A surface that mixes exposed hydrophobic side chains with acidic ones poses a double problem: a binder must cover the nonpolar parts without leaving a charge buried and unpaired. The site here is such a surface, on a C_GCAxxG_C_C family protein from Suipraeoptans intestinalis, and the binder is a 92-residue helical minibinder. All structures and effects come from computation, and none has been tested by experiment.

Target: MHTQTPPDLSTIVELFQHGVGCAQIVTGEFSEETGLSRQQLRKLGGAFDGGMGRGESCGAVIGALAVLGLVYGHSDVDEGKQKALLMEKSRKFQEKFCETYSSCLCRQILGYDLSKDEEAAIIFEKGLLFQLCPRVVSDSIAILKEILEEP

Starting binder: DGDGDKEEKFARDAKIIRRVLRRFKEEIEKNPRLKEKGKRKMDEMLEALDRLLSGDFDSREAKRFLREFKQVMWAISALVFLDLLRERRERR

Predicted complex (target, then binder):
């Protein structure tokens, strides 16, 4: 069994610098659990990223939900039990995430709305993106690992 | 007039944006790795902002400037943050 810890904050920031978004980083850490390569997971996660510095919220949450879909989801032929399990796991993830961050919305986590130009300037001035987003990614990975280890 | 409102809003936002650009220019000047290219980009952004405020207001150019501002600040903020992390590790 391959055990993984979340990447450290500097690694996450270096990934951001090279264009790897929040959702891509989260999905890419779950190759063993999903049976997909990191490359495949990063490609999948890229569709959910709002792009670094472009005001998208919840990329880390969306990435985590995508991993849950790959692990617990059904492929159209299964009954409602698999769908119900997926939705239960999704709810648990979001509940645990909101215990720390009070919201799954980026603008509420940051306290400012990155899509508003004057608030984006304040976000950059205060360093909020890099003080918060790498930790949000790291915490999302940790929460997801806890959920995937549950029966 | 819709354009008058947009111009007034941009002028208000420009005060904050100019402050942020000047602050990051100071941070860049302290960092030999970033000094030349980063300083030139900050100067270019400050000059572009001054042109937008001093001439006939062009909302398309203002939107383009704001998009570029966000992209530049994202890139520079990441580099500054990584450098701060590197400094803390080297001092330990």
């Amino acid at each position: 069994m391959h055990t993984q810890t979340p990447p450290d904050l500097s690694t996450i920031v270096e990934l951001f610098q090279h264009g790897v978004g929040c959702a891509q980083i989260v999905t890419g850490e779950f190759s063993e659990e999903t049976g997909l390569s990191r490359q495949q997971l990063r490609k999948l996660g890229g569709a959910f990223d709002g792009g670094m510095g472009r005001g998208e919220s919840c990329g880390a949450v969306i990435g985590a939900l995508a991993v849950l879909g790959l692990v617990y989801g059904h492929s159209d032929v299964d009954e409602g039990k698999q769908k119900a399990l997926l939705m239960e796991k999704s709810r648990k993830f979001q509940e645990k995430f909101c215990e720390t961050y009070s919201s799954c919305l980026c603008r509420q986590i940051l306290g400012y709305d990155l899509s508003k130009d004057e608030e984006a300037a304040i976000i950059f001035e205060k360093g909020l993106l890099f003080q918060l987003c790498p930790r949000v990614v790291s915490d999302s990975i940790a929460i997801l690992k806890e959920i995937l280890e549950e029966p | 007039d819709g354009d008058g409102d947009k111009e007034e809003k941009f002028a208000r936002d420009a005060k904050i944006i100019r402050r942020v650009l000047r602050r990051f220019k100071e941070e860049i000047e302290k960092n030999p790795r970033l000094k030349e290219k980063g300083k030139r980009k900050m100067d270019e952004m400050l000059e572009a902002l001054d042109r937008l405020l001093s001439g006939d207001f062009d909302s398309r150019e203002a939107k383009r400037f704001l998009r570029e501002f966000k992209q530049v600040m994202w890139a520079i903020s990441a580099l500054v943050f990584l450098d701060l992390l590197r400094e803390r590790r080297e001092r330990r």

The binder's first helix lies against target Glu118, Ala121, Phe124 and Glu125. Its third helix runs from target Asp117 across Phe124 and Phe130 to Val13 and Ser10. Every replacement is in the binder, and each mutant is built from and compared with the current lead, initially the starting design.

## Mutant 1

Lys70His with Ala78Asp is predicted to diminish binding sharply. No reliable pose emerges, so the reasons are inferred from the lead. There, binder Lys70 forms a salt bridge with target Asp117, which a shorter, mostly neutral histidine is unlikely to keep. Asp78 would put a charge where alanine meets target Phe130.

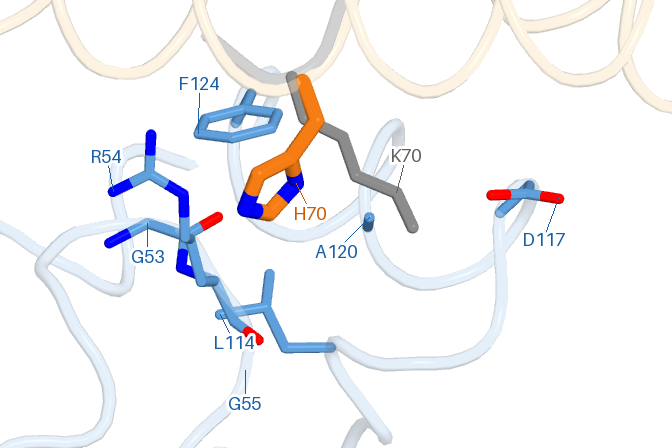
Lys70His, laid onto the lead's pose near target Asp117 and Phe124, with the old side chain gray, the new one orange and target residues blue. Only one of the repeated predictions is pictured each time, with dashes for its possible hydrogen bonds; the text follows the consensus of the predictions, so the two can differ.

## Mutant 2

The Val20Trp and Ser77Asp mutant is predicted to bind far more weakly, and its placement is uncertain. Tryptophan may be too bulky where valine fits against target Ala121 and Glu125, while aspartate may be costly to strip of water beside target Phe130, serine's partner.

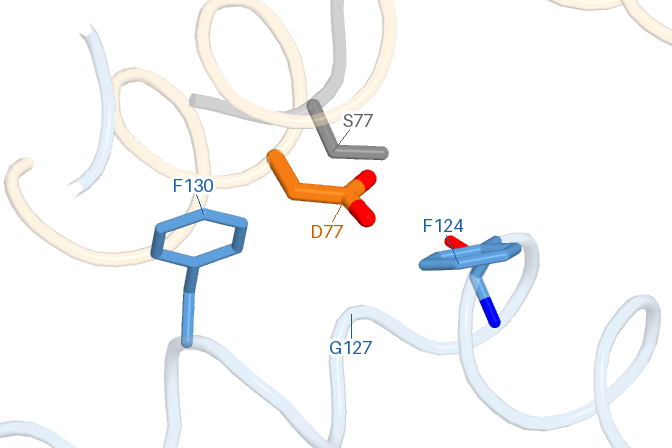
Ser77Asp near target Phe124 and Phe130.

## Mutant 3

Arg64Glu and Trp74Tyr together leave predicted binding about the same, so neither is kept. Binder position 64 has no lasting target contact with either charge. Tyr74 retains tryptophan's contacts with target Phe16, Leu129 and Phe130 but loses Met52, suggesting that a smaller ring can do much of the same work.

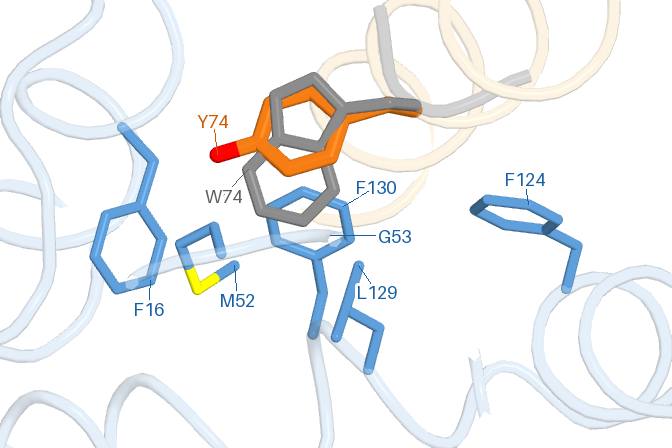
Trp74Tyr among target Phe16, Met52, Leu129 and Phe130.

## Mutant 4

Combining Ala78Val with Leu79Trp is predicted to diminish binding. Val78 keeps target Phe130 and adds Gln17, but Trp79 only grazes Gln17, on which leucine rested. Binder Lys70 gains target Ala120, while binder Leu82 loses target Ser10. The added bulk may shift the third helix slightly.

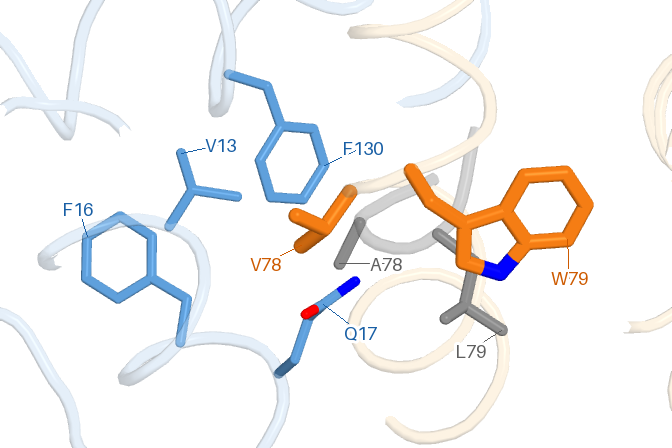
Ala78Val and Leu79Trp near target Gln17 and Phe130.

## Mutant 5

Arg23Lys with Trp74Tyr is predicted to boost binding, and this becomes the current lead. Where arginine lay against target Glu125, Lys23 hydrogen-bonds to that residue's backbone. Tyr74 keeps all of tryptophan's partners and adds a hydrogen bond to the backbone of target Phe16, although binder Leu79 slips away from target Gln17. The new bonds plausibly help, but tyrosine brought no gain alongside Arg64Glu and cannot take sole credit.

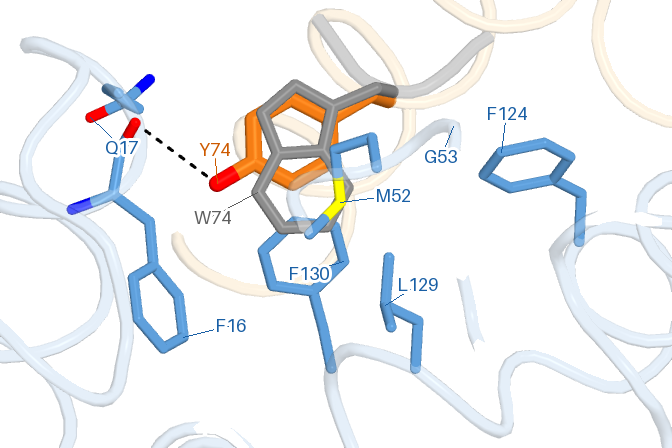
Trp74Tyr beside target Phe16, Met52, Leu129 and Phe130.

## Mutant 6

With Phe24Gly, Tyr74Leu, Ala78Ile and Phe81Trp, the design is predicted to bind much more weakly and finds no dependable pose. Gly24 removes the ring beside target Phe124, and Leu74 cannot make tyrosine's hydrogen bond. Ile78 and Trp81 both add bulk near target Phe130. Any of these could be responsible.

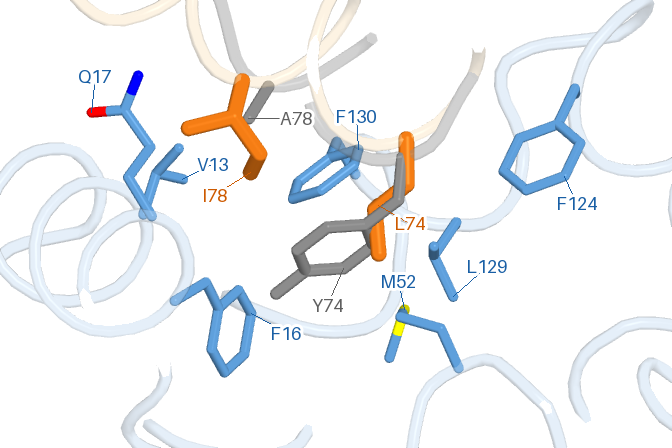
Tyr74Leu and Ala78Ile, laid onto the lead's pose near target Phe16, Leu129 and Phe130.

## Mutant 7

Leu66Val and Leu82Val are predicted to diminish binding greatly. Val66 still touches target Asp117. Val82 keeps target Val13 but trades Ser10 and Glu14 for Gln17. Elsewhere, binder Tyr74 stops packing against target Phe16, and binder Lys70 gains a hydrogen bond to the backbone of target Leu114. Valine's shorter reach and poorer helix-forming tendency may both matter.

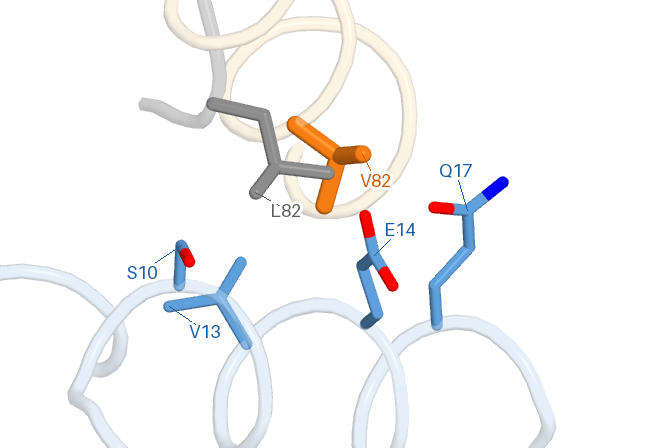
Leu82Val near target Ser10, Val13, Glu14 and Gln17.

## Mutant 8

The pair Val20Tyr and Phe81Leu is predicted to bind far more weakly, with no trustworthy placement. Tyr20 again brings a large ring to valine's spot by target Ala121. Leu81 stays nonpolar but may fit target Val13 and Phe130 less well than phenylalanine.

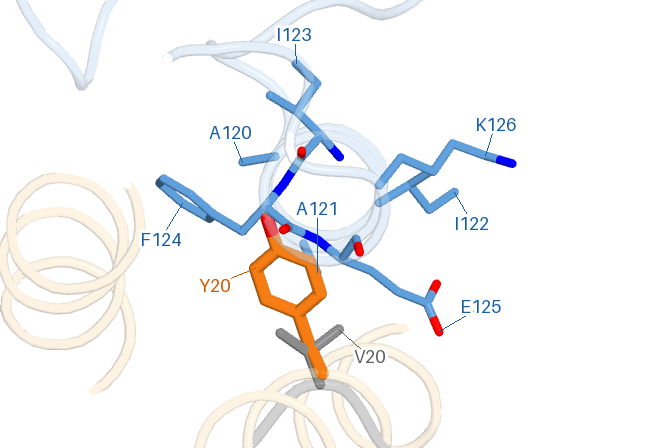
Val20Tyr, laid onto the lead's pose near target Ala121, Phe124 and Glu125.

## Mutant 9

Val20Phe with Leu85Ser is predicted to diminish binding steeply, and the complex cannot be modelled with confidence. Phe20 lacks tyrosine's hydroxyl, so any trouble at this position is more likely size than polarity. Ser85 also gives up most of the side chain that met target Ser10.

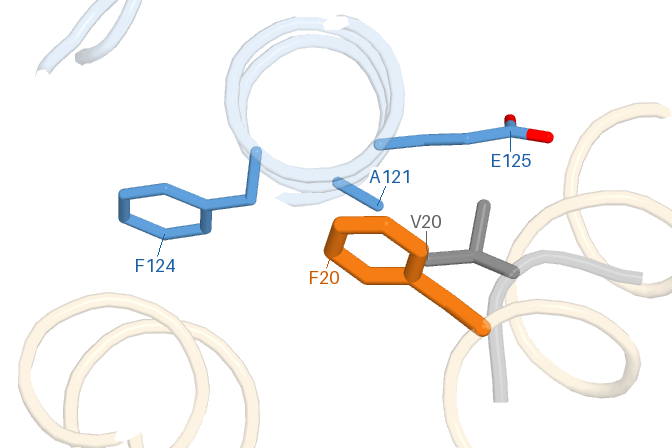
Val20Phe near target Ala121, Phe124 and Glu125.

## Mutant 10

Introducing Phe69Arg and Leu79His gives a design predicted to bind much more weakly. Its pose is unresolved. Arg69 would bring a charge to the nonpolar contact with target Ala121, a likelier cost than His79, whose predecessor only brushes target Gln17.

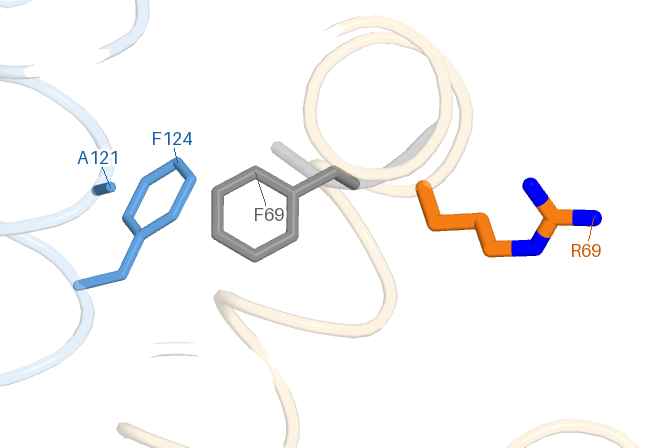
Phe69Arg near target Ala121 and Phe124.

## Mutant 11

Val20Ile and Leu85Phe are predicted to diminish binding severely, again without a credible pose. Isoleucine adds just one carbon near target Ala121, so either that space is very tight or Phe85 fits poorly against target Ser10. The pair cannot distinguish these explanations.

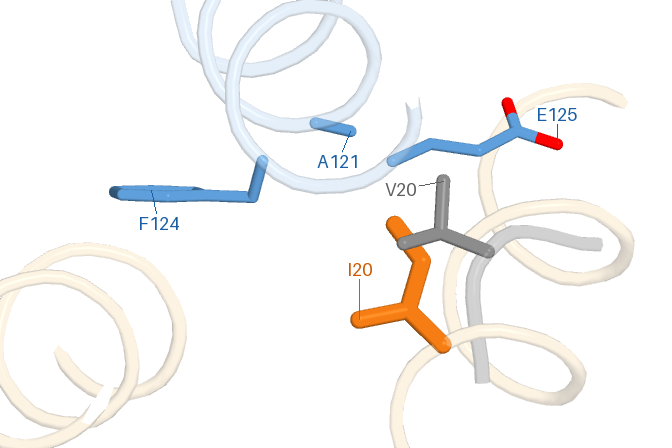
Val20Ile beside target Ala121, Phe124 and Glu125.

## Mutant 12

The Asp13Thr and Lys70Arg mutant is predicted to bind more tightly and takes over as the current lead. Binder Asp13 sat close to the like charges of target Asp117 and Glu118; neutral threonine packs against both, presumably relieving repulsion. Arg70 loses lysine's contact with target Phe124 but keeps the Asp117 salt bridge and adds hydrogen bonds to the backbone of target Leu114 and Ser115. Its guanidinium group offers enough donors to serve both an acid and a loop. Binder Ile16 also gains target Ala121 and Ile122.

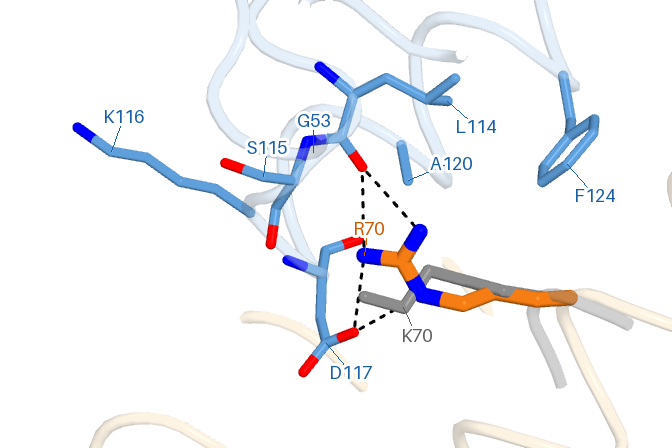
Lys70Arg near target Leu114, Ser115 and Asp117.

## Mutant 13

Phe69His with Leu79Lys is predicted to diminish binding heavily, leaving no convincing pose. His69 retains a ring, but a smaller, polar one, where phenylalanine touches target Ala121 and Phe124. Lys79 adds a charge at the margin near target Gln17. As with Arg69, lost hydrophobic packing is a plausible cause.

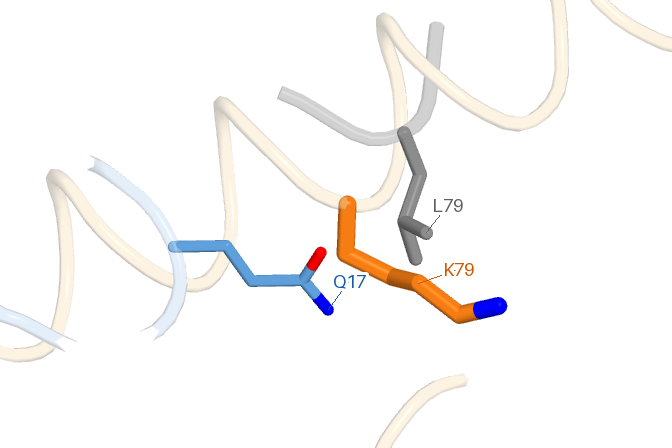
Leu79Lys near target Gln17.

## Mutant 14

Carrying Arg19Lys and Arg70Lys, this mutant is predicted to bind more weakly. Lys19 preserves the packing and salt bridge with target Glu125. Lys70 still pairs with target Asp117 but exchanges the backbone bonds to Leu114 and Ser115 for contact with Ala120 and Phe124, and binder Tyr74 also gains target Phe124. This suggests that arginine at binder position 70 offers more than charge, though Lys19 may contribute to the loss.

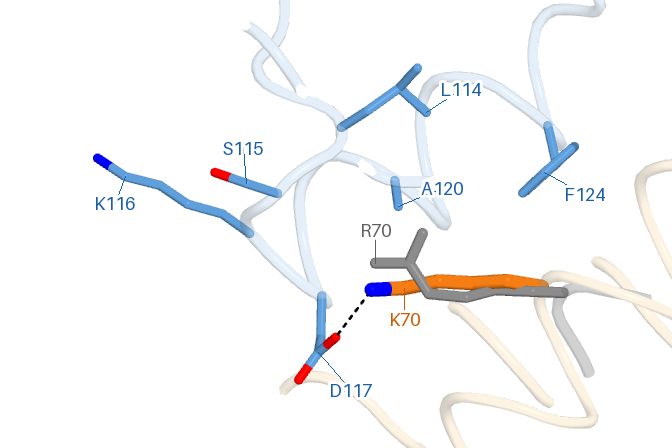
Arg70Lys near target Leu114, Ser115, Asp117 and Phe124.

## Mutant 15

Ile16Val, Phe24His, Asp56Pro and Phe81Met together are predicted to boost binding, and all four pass into the current lead. Binder Val16 keeps target Ala121 but releases Glu118 and Ile122, while binder Val20 gains target Phe124. His24 skims target Phe124 and Glu125, scarcely more engaged than the phenylalanine it replaces. Flexible Met81 retains target Val13 and Phe130. Pro56, like the aspartate before it, has no regular target contact, but it may stiffen its loop. The contacts do not clearly explain the gain.

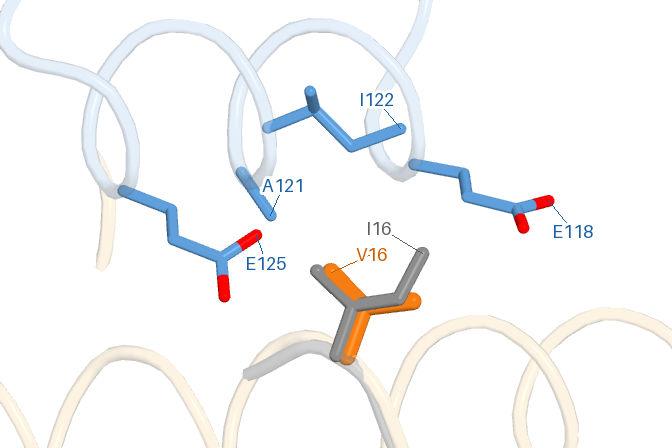
Ile16Val near target Glu118, Ala121 and Ile122.

## Mutant 16

Leu52Ile and Lys63Arg make little difference to predicted binding and are not retained. Neither binder position, in the second and third helices respectively, holds a target contact before or after. Binder Val20 loses target Phe124 with no evident cost.

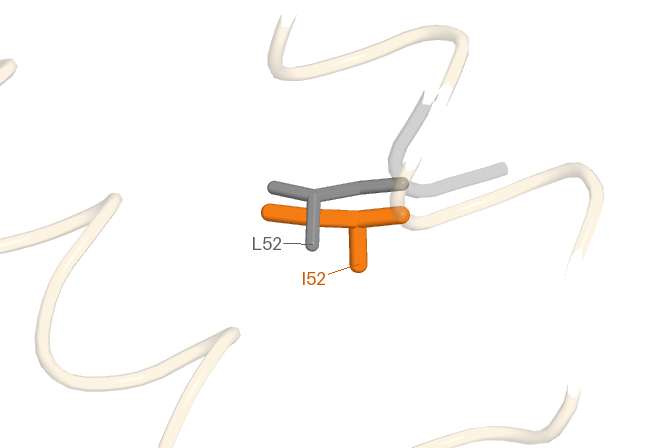
Leu52Ile, with no target residue close enough to be drawn.

## Mutant 17

The combination of Lys23Tyr, Leu66Tyr, Phe69Ile and Met81Tyr is predicted to bind far more weakly. Tyr23 forfeits the backbone bond to target Glu125, and Ile69 no longer reaches target Ala121. Tyr66 keeps target Asp117, and Tyr81 keeps target Val13 and Phe130. Binder Val16 gains target Ile122 and Glu125, but binder Thr13 and Arg19 lose their packing on target Asp117 and Glu125 respectively, hinting that the first helix sits differently.

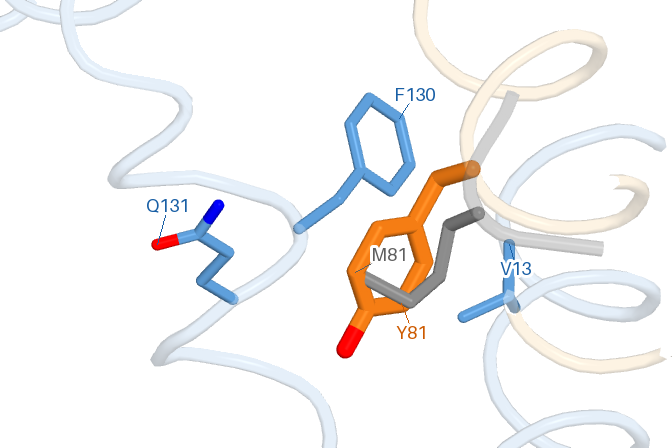
Met81Tyr near target Val13, Phe130 and Gln131.

## Mutant 18

Arg19Ser with Met73His is predicted to diminish binding. Ser19 offers target Glu125 a hydrogen bond in place of a salt bridge and packing. His73 still touches target Phe124, but with a more polar surface. Binder Thr13 loses target Asp117, and binder Tyr74 loses target Leu129. A new salt bridge from binder Arg12 to target Glu118, and contacts from binder Val16 to target Ile122 and Glu125, apparently do not compensate.

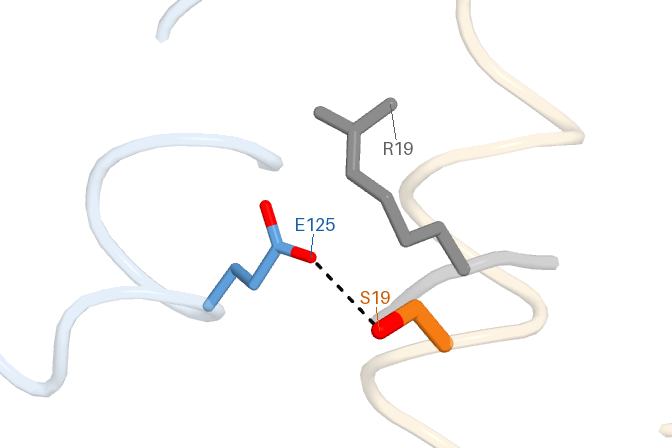
Arg19Ser beside target Glu125.

## The final design

Mutant 15 is the best overall. It carries Asp13Thr, Ile16Val, Arg23Lys, Phe24His, Asp56Pro, Lys70Arg, Trp74Tyr and Phe81Met, has a confidently modelled interface, and is predicted to bind far more tightly than the starting design.

Final binder: DGDGDKEEKFARTAKVIRRVLRKHKEEIEKNPRLKEKGKRKMDEMLEALDRLLSGPFDSREAKRFLREFRQVMYAISALVMLDLLRERRERR

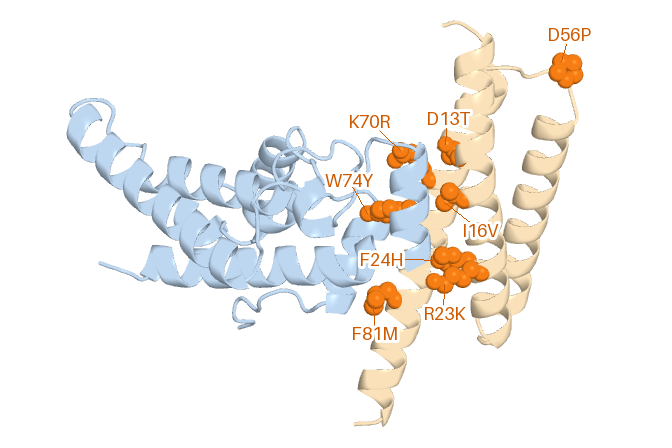
The whole final complex, with the target pale blue, the binder pale orange and side chains that differ from the start as orange spheres.

## What this target wants

Because the replacements came in groups, preferences at single positions remain inferences. Along the target's acidic stretch, the predictions favor neutral threonine at binder position 13 beside Asp117 and Glu118, and arginine at 19 to pair with Glu125. They also favor side chains that reach the target backbone: binder Lys23 to Glu125, Arg70 to Leu114 while bridging to Asp117, and Tyr74 to Phe16.

The hydrophobic contacts appear to need a close fit. Around target Ala121 and Phe124, the favored binder residues are compact valines at 16 and 20, phenylalanine at 69 and methionine at 73. Target Phe130 is covered by the ring of binder Tyr74, small Ser77 and Ala78, and flexible Met81. Binder leucines hold the ends, at 66 against target Asp117 and at 82 and 85 around target Ser10.

The predictions argue against acidic side chains facing target Phe130 or the Asp117 and Glu118 pair, anything larger than valine at binder position 20, extra bulk at 78, loss of the phenylalanine at 69, and shortening the leucines at either end.